The binder covers a loop of polar residues and the adjoining strands, where charged side chains lie beside a hydrophobic patch. This surface belongs to an acyl-CoA thioesterase domain-containing protein from Henriciella sp.

Target sequence: MTKDAGLTDSLPDLQIKAPGDAVAKLPEGADESVLSALIIRAMQAHADSLAEARQARTVSVSLDMTGKPFAGGEVSLRSKVDRQTRTIIFMGGELCVQGDVIQKATAIFRLTEAG

Starting antibody Fv: VH: EVQLVESGGGLIQPGGSLRLSCAASGLTLSSQGMSWVRQAPGKGLEWVSVIDKKGNTNYADSVKGRFTISRDNSKNTLYLQMNSLRAEDTAVYYCARDEDYFDSWGQGTLVTVSS VL: DIQMTQSPSSLSASVGDRVTITCQASQDSIFFYNWYQQKPGKAPKLLIYDGKKLETGVPSRFSGSGSGTDFTFTISSLQPEDIATYYCQQGIGLTLTFGQGTRLEIK

Folding the sequences together gives this model.
């Protein structure tokens, strides 16, 4: 059984424009698993930007598809902090293709000490 | 050393408006999460609203659309603007520091909504 | 929404008794609960945070335990000054929820 070394290598590069603002190029034929990976990575990057010397560890992620069709092309990934405490970040996210929201997400991160 | 002092409570008719204040000393409100928690006479505690250190706000369903939490950093004061008041809003209103838990509380201010 | 059921709603016990109050969430909690004491005519006071950590200045007779949906607050030896209502509170989600409270009285 050959090892599949290409699973994460097949994911589009995520370009971070600013905290909570990212883009990627969606290959033609990409399915929902690629979208899910992109929005999870985008939200993680946003949470990491808030963590400073701590680590933002995922506690939960919830993903909802809107049912709108999509094709290849540029995707926009937007996320915002809905609430932040000393140790918790609550985050919402959206993935858009050509102005249509294709996927919505919510996530909870815990800020923990490194080490 | 932390002190939170609520004011602005009183008797008001249904449908009226009232603004509560919470003056803080021993902490800087702009760097803290803060909540309003209320307690109707003879009843339990009910969380009302939070503003986090980033300015994100959240509300209990029972007050959403009628109440607005805010703060004035120059006065180190938290506010609760209450509009369209109802008899069920009658309670002692507490402000509290909200950073994972409520570790500092004011002594409360009474709001009575009665014809 | 997570619903919080606190039990019992009221409790009468003698000085020196072990007192136990439970709090049950409607779904699994990924965070521990906090416990507050409210003496008559006073503001609430934090006793226990993150399920089992004692706030500064809280007597060691108070403790918390539990996980998942079931959390327990214990007073190992009840004292007269412990007359109060006790509340659990969960800190998961965008909104916050308190238990209904447990009124504790001394026989």
């Amino acid at each position: 059984m050959t090892k599949d070394a290409g699973l994460t290598d097949s994911l589009p590069d995520l370009q971070i424009k600013a905290p909570g603002d990212a883009v990627a190029k969606l290959p033609e034929g990409a399915d929902e698993s690629v979208l899910s990976a992109l929005i999870i990575r985008a939200m993680q990057a946003h949470a990491d930007s808030l963590a400073e010397a701590r680590q933002a560890r995922t506690v939960s992620v919830s993903l909802d598809m809107t049912g709108k069709p999509f094709a290849g092309g540029e995707v926009s990934l937007r996320s915002k902090v809905d609430r932040q405490t000393r140790t918790i970040i609550f985050m919402g996210g959206e993935l858009c293709v050509q102005g249509d929201v294709i996927q919505k997400a919510t996530a909870i991160f815990r800020l923990t000490e490194a080490g | 050393e932390v002190q939170l002092v609520e004011s602005g409570g009183g008797l008001i008719q249904p449908g009226g408006s009232l603004r509560l204040s919470c003056a803080a000393s021993g902490l800087t409100l702009s760097s803290q999460g803060m909540s309003w928690v209320r307690q109707a006479p003879g009843k339990g505690l009910e969380w009302v609203s939070v503003i986090d250190k980033k300015g994100n706000t959240n509300y209990a369903d029972s007050v959403k659309g009628r109440f607005t939490i805010s703060r004035d950093n120059s006065k180190n004061t938290l506010y609760l603007q209450m509009n369209s008041l109802r008899a069920e809003d009658t309670a002692v209103y507490y402000c509290a520091r909200d950073e994972d838990y409520f570790d500092s509380w004011g002594q409360g201010t009474l709001v009575t909504v009665s014809s | 929404d997570i619903q919080m059921t606190q039990s019992p709603s009221s409790l009468s016990a003698s000085v020196g008794d072990r007192v136990t109050i439970t709090c049950q969430a409607s779904q699994d909690s990924i965070f521990f609960y906090n416990w507050y004491q409210q003496k008559p005519g006073k503001a609430p006071k934090l006793l226990i945070y993150d399920g089992k950590k004692l706030e500064t200045g809280v007597p060691s007779r108070f403790s918390g335990s539990g996980s998942g949906t079931d959390f327990t607050f214990t007073i190992s030896s009840l004292q007269p000054e412990d007359i109060a209502t006790y509340y659990c509170q969960q800190g998961i989600g965008l909104t916050l929820t308190f238990g209904q409270g447990t009124r504790l009285e001394i026989k």

Every structure and binding effect described here is computed, not measured. Binder residues carry H: or L: for the heavy or light chain, and target residues have no prefix. Numbering is sequential along each chain.

## Round 1

N to R at position H:56, with D to M at H:98, is flagged as binding far more loosely than the start in the prediction. Originally H:N56 rests against V81 and D82, and H:D98 forms a salt bridge with R83. The variant has no reliable pose. Methionine cannot pair with arginine's charge, a plausible cause, though either substitution could be responsible.

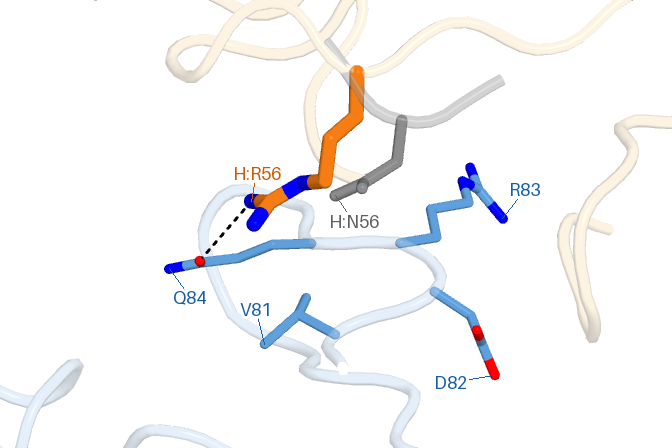
N to R at H:56, with the old side chain gray, the new one orange, and target residues V81, D82, R83 and Q84 blue. In every panel, a dashed line is a polar contact in that particular model; the description keeps to bonds found in a majority of the models.

## Round 2

If D to E at position H:52, D to L at H:98 and D to N at H:100 are applied, predicted binding drops steeply. H:D52 normally hydrogen-bonds to the Q84 backbone, while H:D100 pairs with R86 and hydrogen-bonds to T85 and T87. No dependable complex emerges, perhaps because both R83 and R86 lose acidic partners.

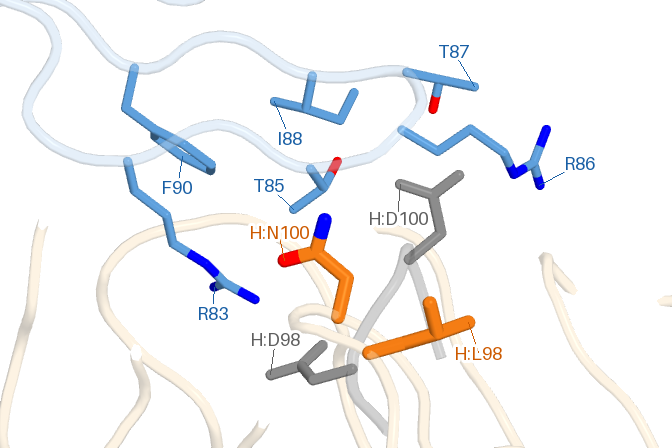
D to N at H:100 and D to L at H:98, laid onto the earlier pose near R83, T85, R86 and T87.

## Round 3

Think of K to R at position H:53, with K to N at H:54, as a predicted upgrade to binding. H:K53 only grazes Q84, whereas arginine settles against it, and H:N54 turns a packing contact with Q84 into a hydrogen bond. R83 also gains contacts with H:D52 and the L:G93 backbone. A closer polar fit around Q84 may explain the gain. Both substitutions carry forward.

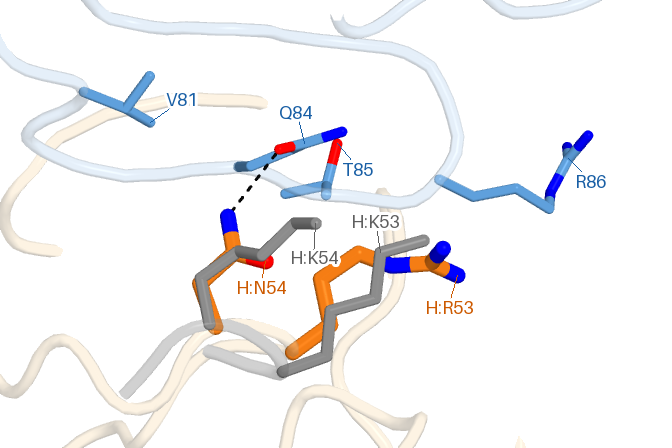
K to R at H:53 and K to N at H:54, near Q84, T85 and R86.

## Round 4

R to Q at position H:53, with L to K at L:94, weakens predicted binding relative to the best design so far. The lysine keeps leucine's contacts with D82 and F90 and adds a salt bridge to D82. However, H:Q53 scarcely reaches Q84, and H:D52 loses its packing against R83. The new charge pair apparently cannot compensate.

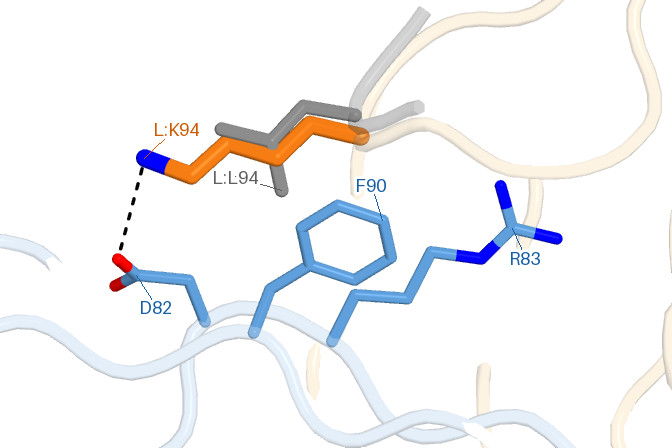
L to K at L:94, near D82, R83 and F90.

## Round 5

Q to N at position H:32, with E to H at L:55, is flagged as probably indistinguishable in predicted binding from the best design so far. Neither position touches the target steadily before or after, which fits the result. Neither substitution is kept.

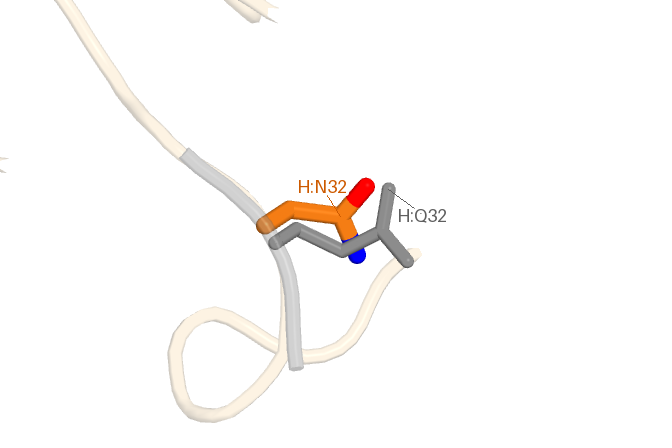
Q to N at H:32, with no target residue close enough to draw.

## Round 6

If R to Q at position H:53 and G to M at L:93 are applied, binding is expected to fall sharply. Beforehand, H:R53 lies against Q84 and the L:G93 backbone hydrogen-bonds to R83. Afterwards, the binder's placement is uncertain. The same glutamine accompanies a milder loss in round 4, suggesting that methionine's bulk adds to the damage.

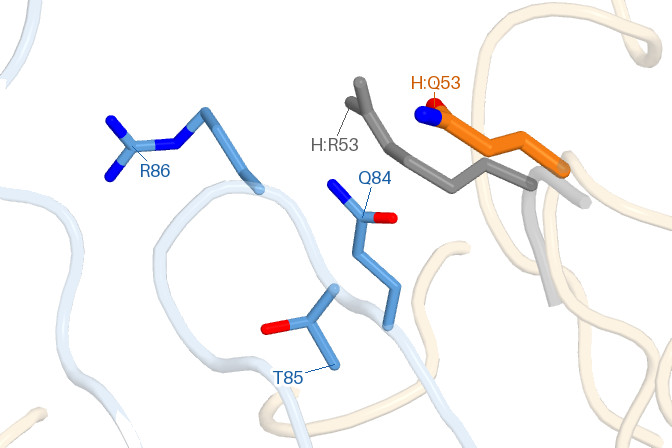
R to Q at H:53, laid onto the earlier pose near Q84, T85 and R86.

## Round 7

Think of N to G at position H:56, with D to N at H:98, as a large downgrade to modelled binding. Glycine gives up a hydrogen bond to the V81 backbone and packing against D82, and only brushes R83. H:N98 rests against R86 instead of pairing with R83. H:D52 picks up a salt bridge to R83 and H:R53 reaches T85, but H:N54 loses its bond to Q84 and L:L96 leaves R83. The rearranged network seems a poor replacement.

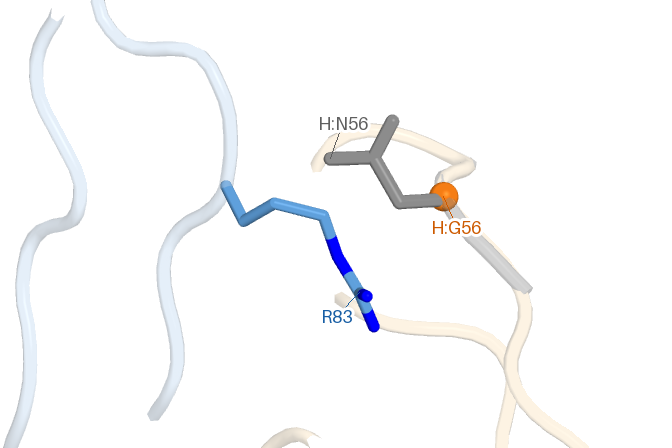
N to G at H:56 near R83, with the old binder laid onto the new pose.

## Round 8

N to D at position H:54, D to G at H:98 and D to F at H:100 together greatly weaken predicted binding. The old side chains bond to Q84, R83 and the T85–T87 loop, respectively, and the variant finds no convincing pose. Neither glycine nor phenylalanine can form a salt bridge, which probably contributes.

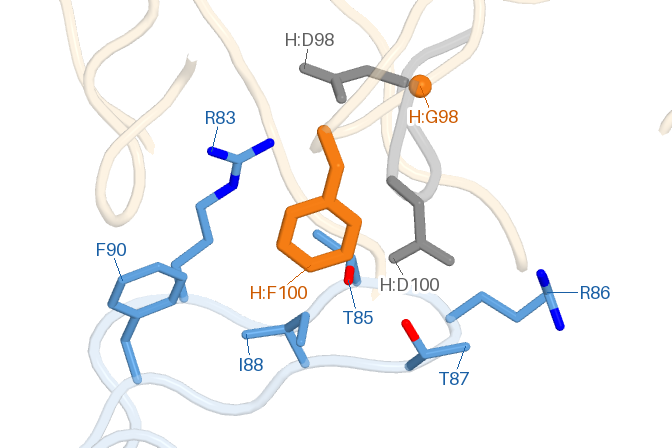
D to F at H:100 and D to G at H:98, laid onto the earlier pose near R83, T85, R86 and T87.

## Round 9

D to L at position H:100, F to Y at L:31 and G to E at L:93 are flagged for far looser predicted binding. L:F31 had covered V59 and I88, and the new contacts cannot be assigned. Leucine lacks aspartate's polar grip on the loop, and glutamate may crowd R83 despite its complementary charge.

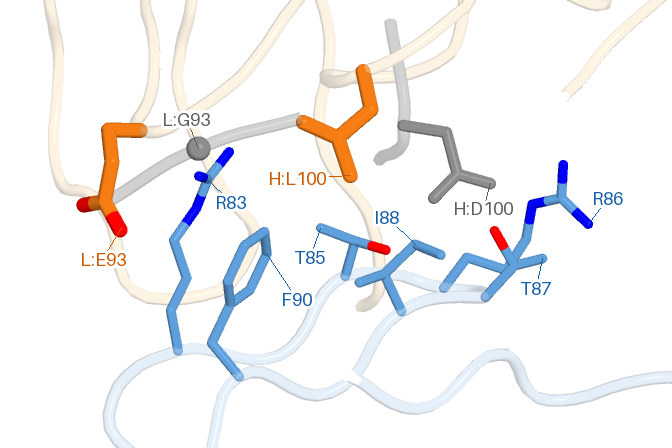
D to L at H:100 and G to E at L:93, near R83, R86, T87 and F90.

## Round 10

If D to T at position H:100, F to S at L:31 and G to V at L:93 are applied, computed binding goes far down. No trustworthy pose remains. Threonine can hydrogen-bond but offers R86 no charge, and branched valine may fit poorly where glycine meets R83. Serine's share is unknown.

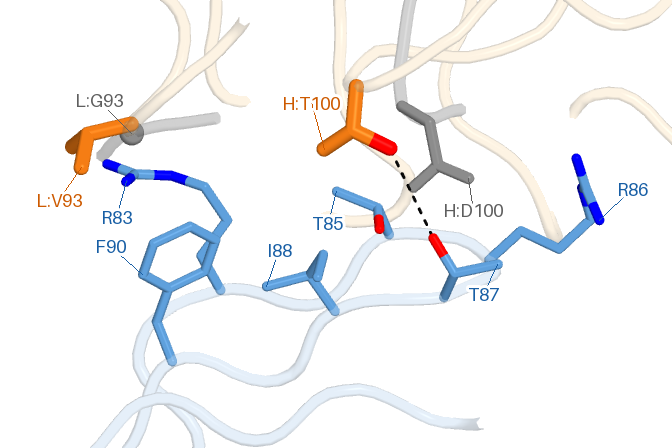
D to T at H:100 and G to V at L:93, near R83, R86, T87 and F90.

## Round 11

Think of R to L at position H:53, with L to D at L:94, as a severe predicted downgrade. The old residues contact Q84, D82 and F90, while the new arrangement is unresolved. Aspartate could repel D82, and leucine may suit the polar surroundings of Q84 less well than arginine does.

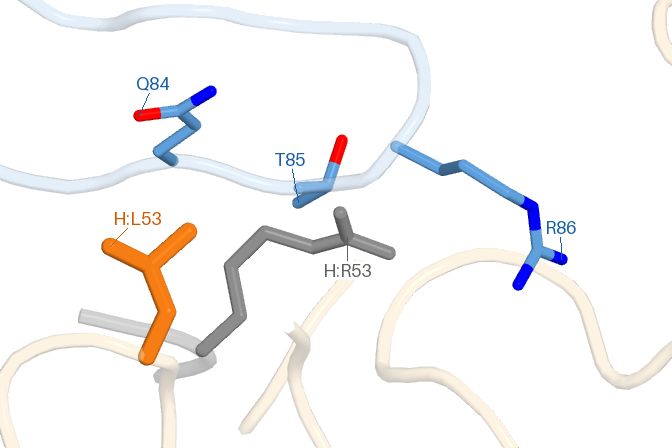
R to L at H:53, near Q84, T85 and R86.

## Round 12

R to E at position H:53, D to Q at H:98 and I to M at L:30 strongly weaken modelled binding. They replace partners of Q84, R83 and V59, respectively, and the binder can no longer be placed reliably. Losing the acid beside R83 is again a suspect, as is the charge reversal at H:53.

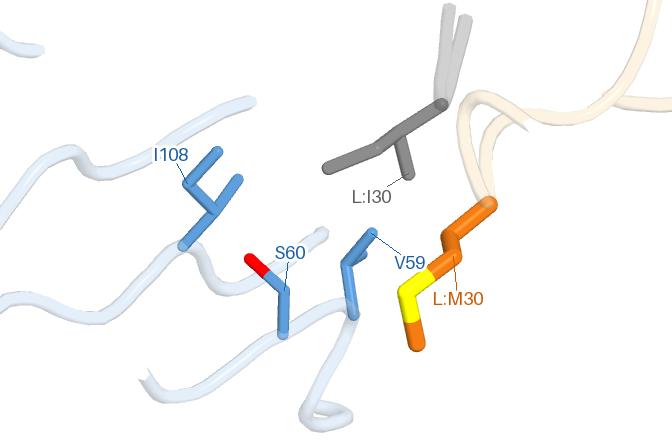
I to M at L:30, near V59, S60 and I108.

## Round 13

N to R at position H:54, with L to G at L:94, is flagged as much looser in the prediction. With no clear pose, the explanation is tentative: arginine may be too long to reproduce asparagine's bond to Q84, and glycine has no side chain to lay against D82 and F90.

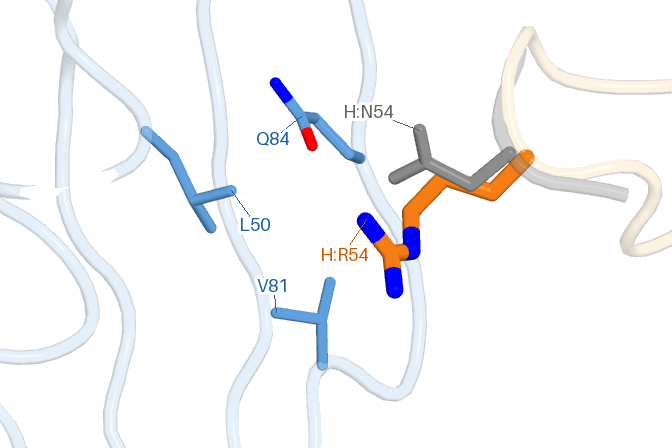
N to R at H:54, near target residues L50, V81 and Q84.

## Round 14

If T to I at position H:57, F to D at L:31 and G to S at L:93 are applied, predicted binding goes up. H:57 makes no steady contact either way. L:D31 gives up phenylalanine's packing against V59 and I88, and L:S93 trades the backbone bond to R83 for glancing contact with R83 and F90. L:L94 gains packing against R83, but these contacts do not readily explain the improvement. All three substitutions carry forward.

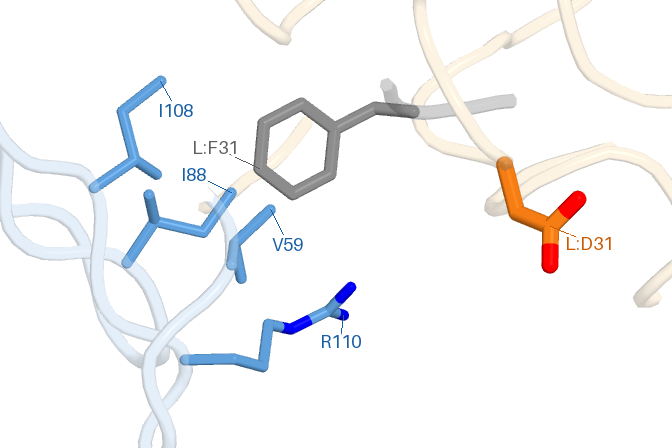
F to D at L:31, near V59, I88, I108 and R110.

## Round 15

I to L at position L:30, with F to S at L:32, weakens predicted binding. In the best design so far, L:F32 covers V59, I88 and R110, whereas serine offers only a hydrogen bond to R110. L:L30 meets V59 more fully, L:I92 reaches I88, and the L:S93 backbone bonds to R83, yet these gains apparently cannot replace the aromatic ring.

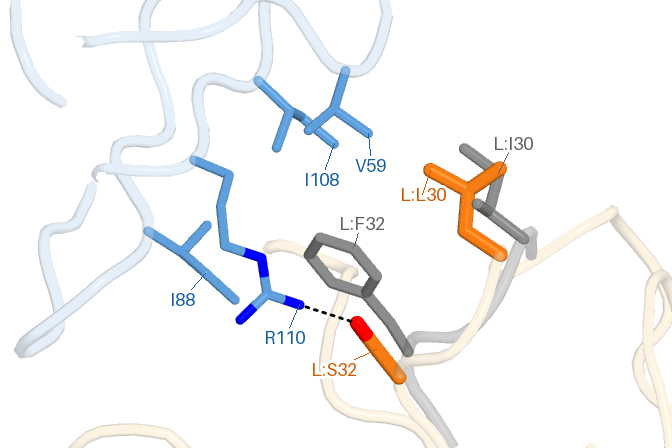
F to S at L:32 and I to L at L:30, near V59, I88, I108 and R110.

## Round 16

Think of D to G at position H:100, with S to T at L:93, as a predicted downgrade. Glycine loses the R86 salt bridge and the hydrogen bonds to T85 and T87, while threonine, like serine, only skims R83 and F90. R110 switches its salt bridge from L:D50 to L:D31, and L:F32 gains I108. The lost grip on the loop is the likelier cause.

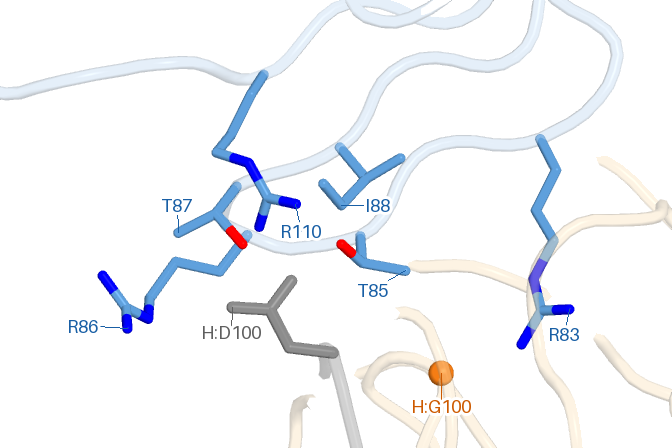
D to G at H:100, near R83, T85, R86 and T87.

## The resulting design

The best design overall combines the substitutions of rounds 3 and 14. It is predicted to bind far better than the start, with moderate confidence in its modelled interface.

Final sequence: VH: EVQLVESGGGLIQPGGSLRLSCAASGLTLSSQGMSWVRQAPGKGLEWVSVIDRNGNINYADSVKGRFTISRDNSKNTLYLQMNSLRAEDTAVYYCARDEDYFDSWGQGTLVTVSS VL: DIQMTQSPSSLSASVGDRVTITCQASQDSIDFYNWYQQKPGKAPKLLIYDGKKLETGVPSRFSGSGSGTDFTFTISSLQPEDIATYYCQQGISLTLTFGQGTRLEIK

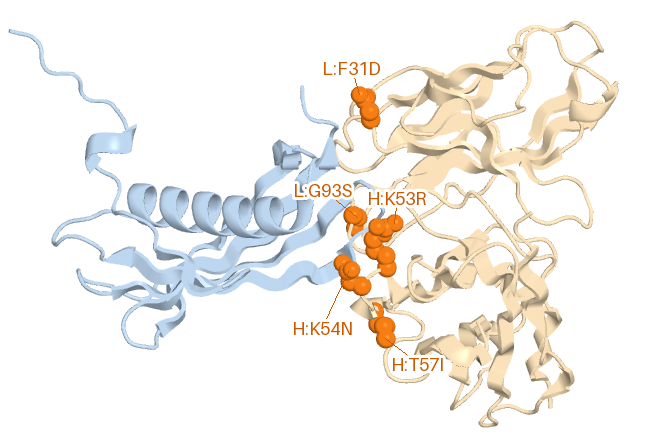
The final complex, with the target pale blue, the binder pale orange, and side chains that differ from the start as orange spheres.

## What the target wants

The predictions favor acidic partners for the target's arginines: H:D98 for R83, H:D100 for R86 and its flanking threonines, and L:D50 for R110. Around Q84 they favor the polar group of H:D52, H:R53 and H:N54. Hydrophobic cover comes from the aromatic L:F32 over V59 and I88, and from L:L94 against D82, R83 and F90. An aromatic ring at L:31 appears dispensable.

Every round changes several residues, so individual preferences remain inferences. With that limit, the predictions favor keeping L:93 small, as glycine or serine, and avoiding a charge or glycine at L:94. Most consistently, they favor retaining the aspartates at H:98 and H:100, since every variant that replaces either fares worse.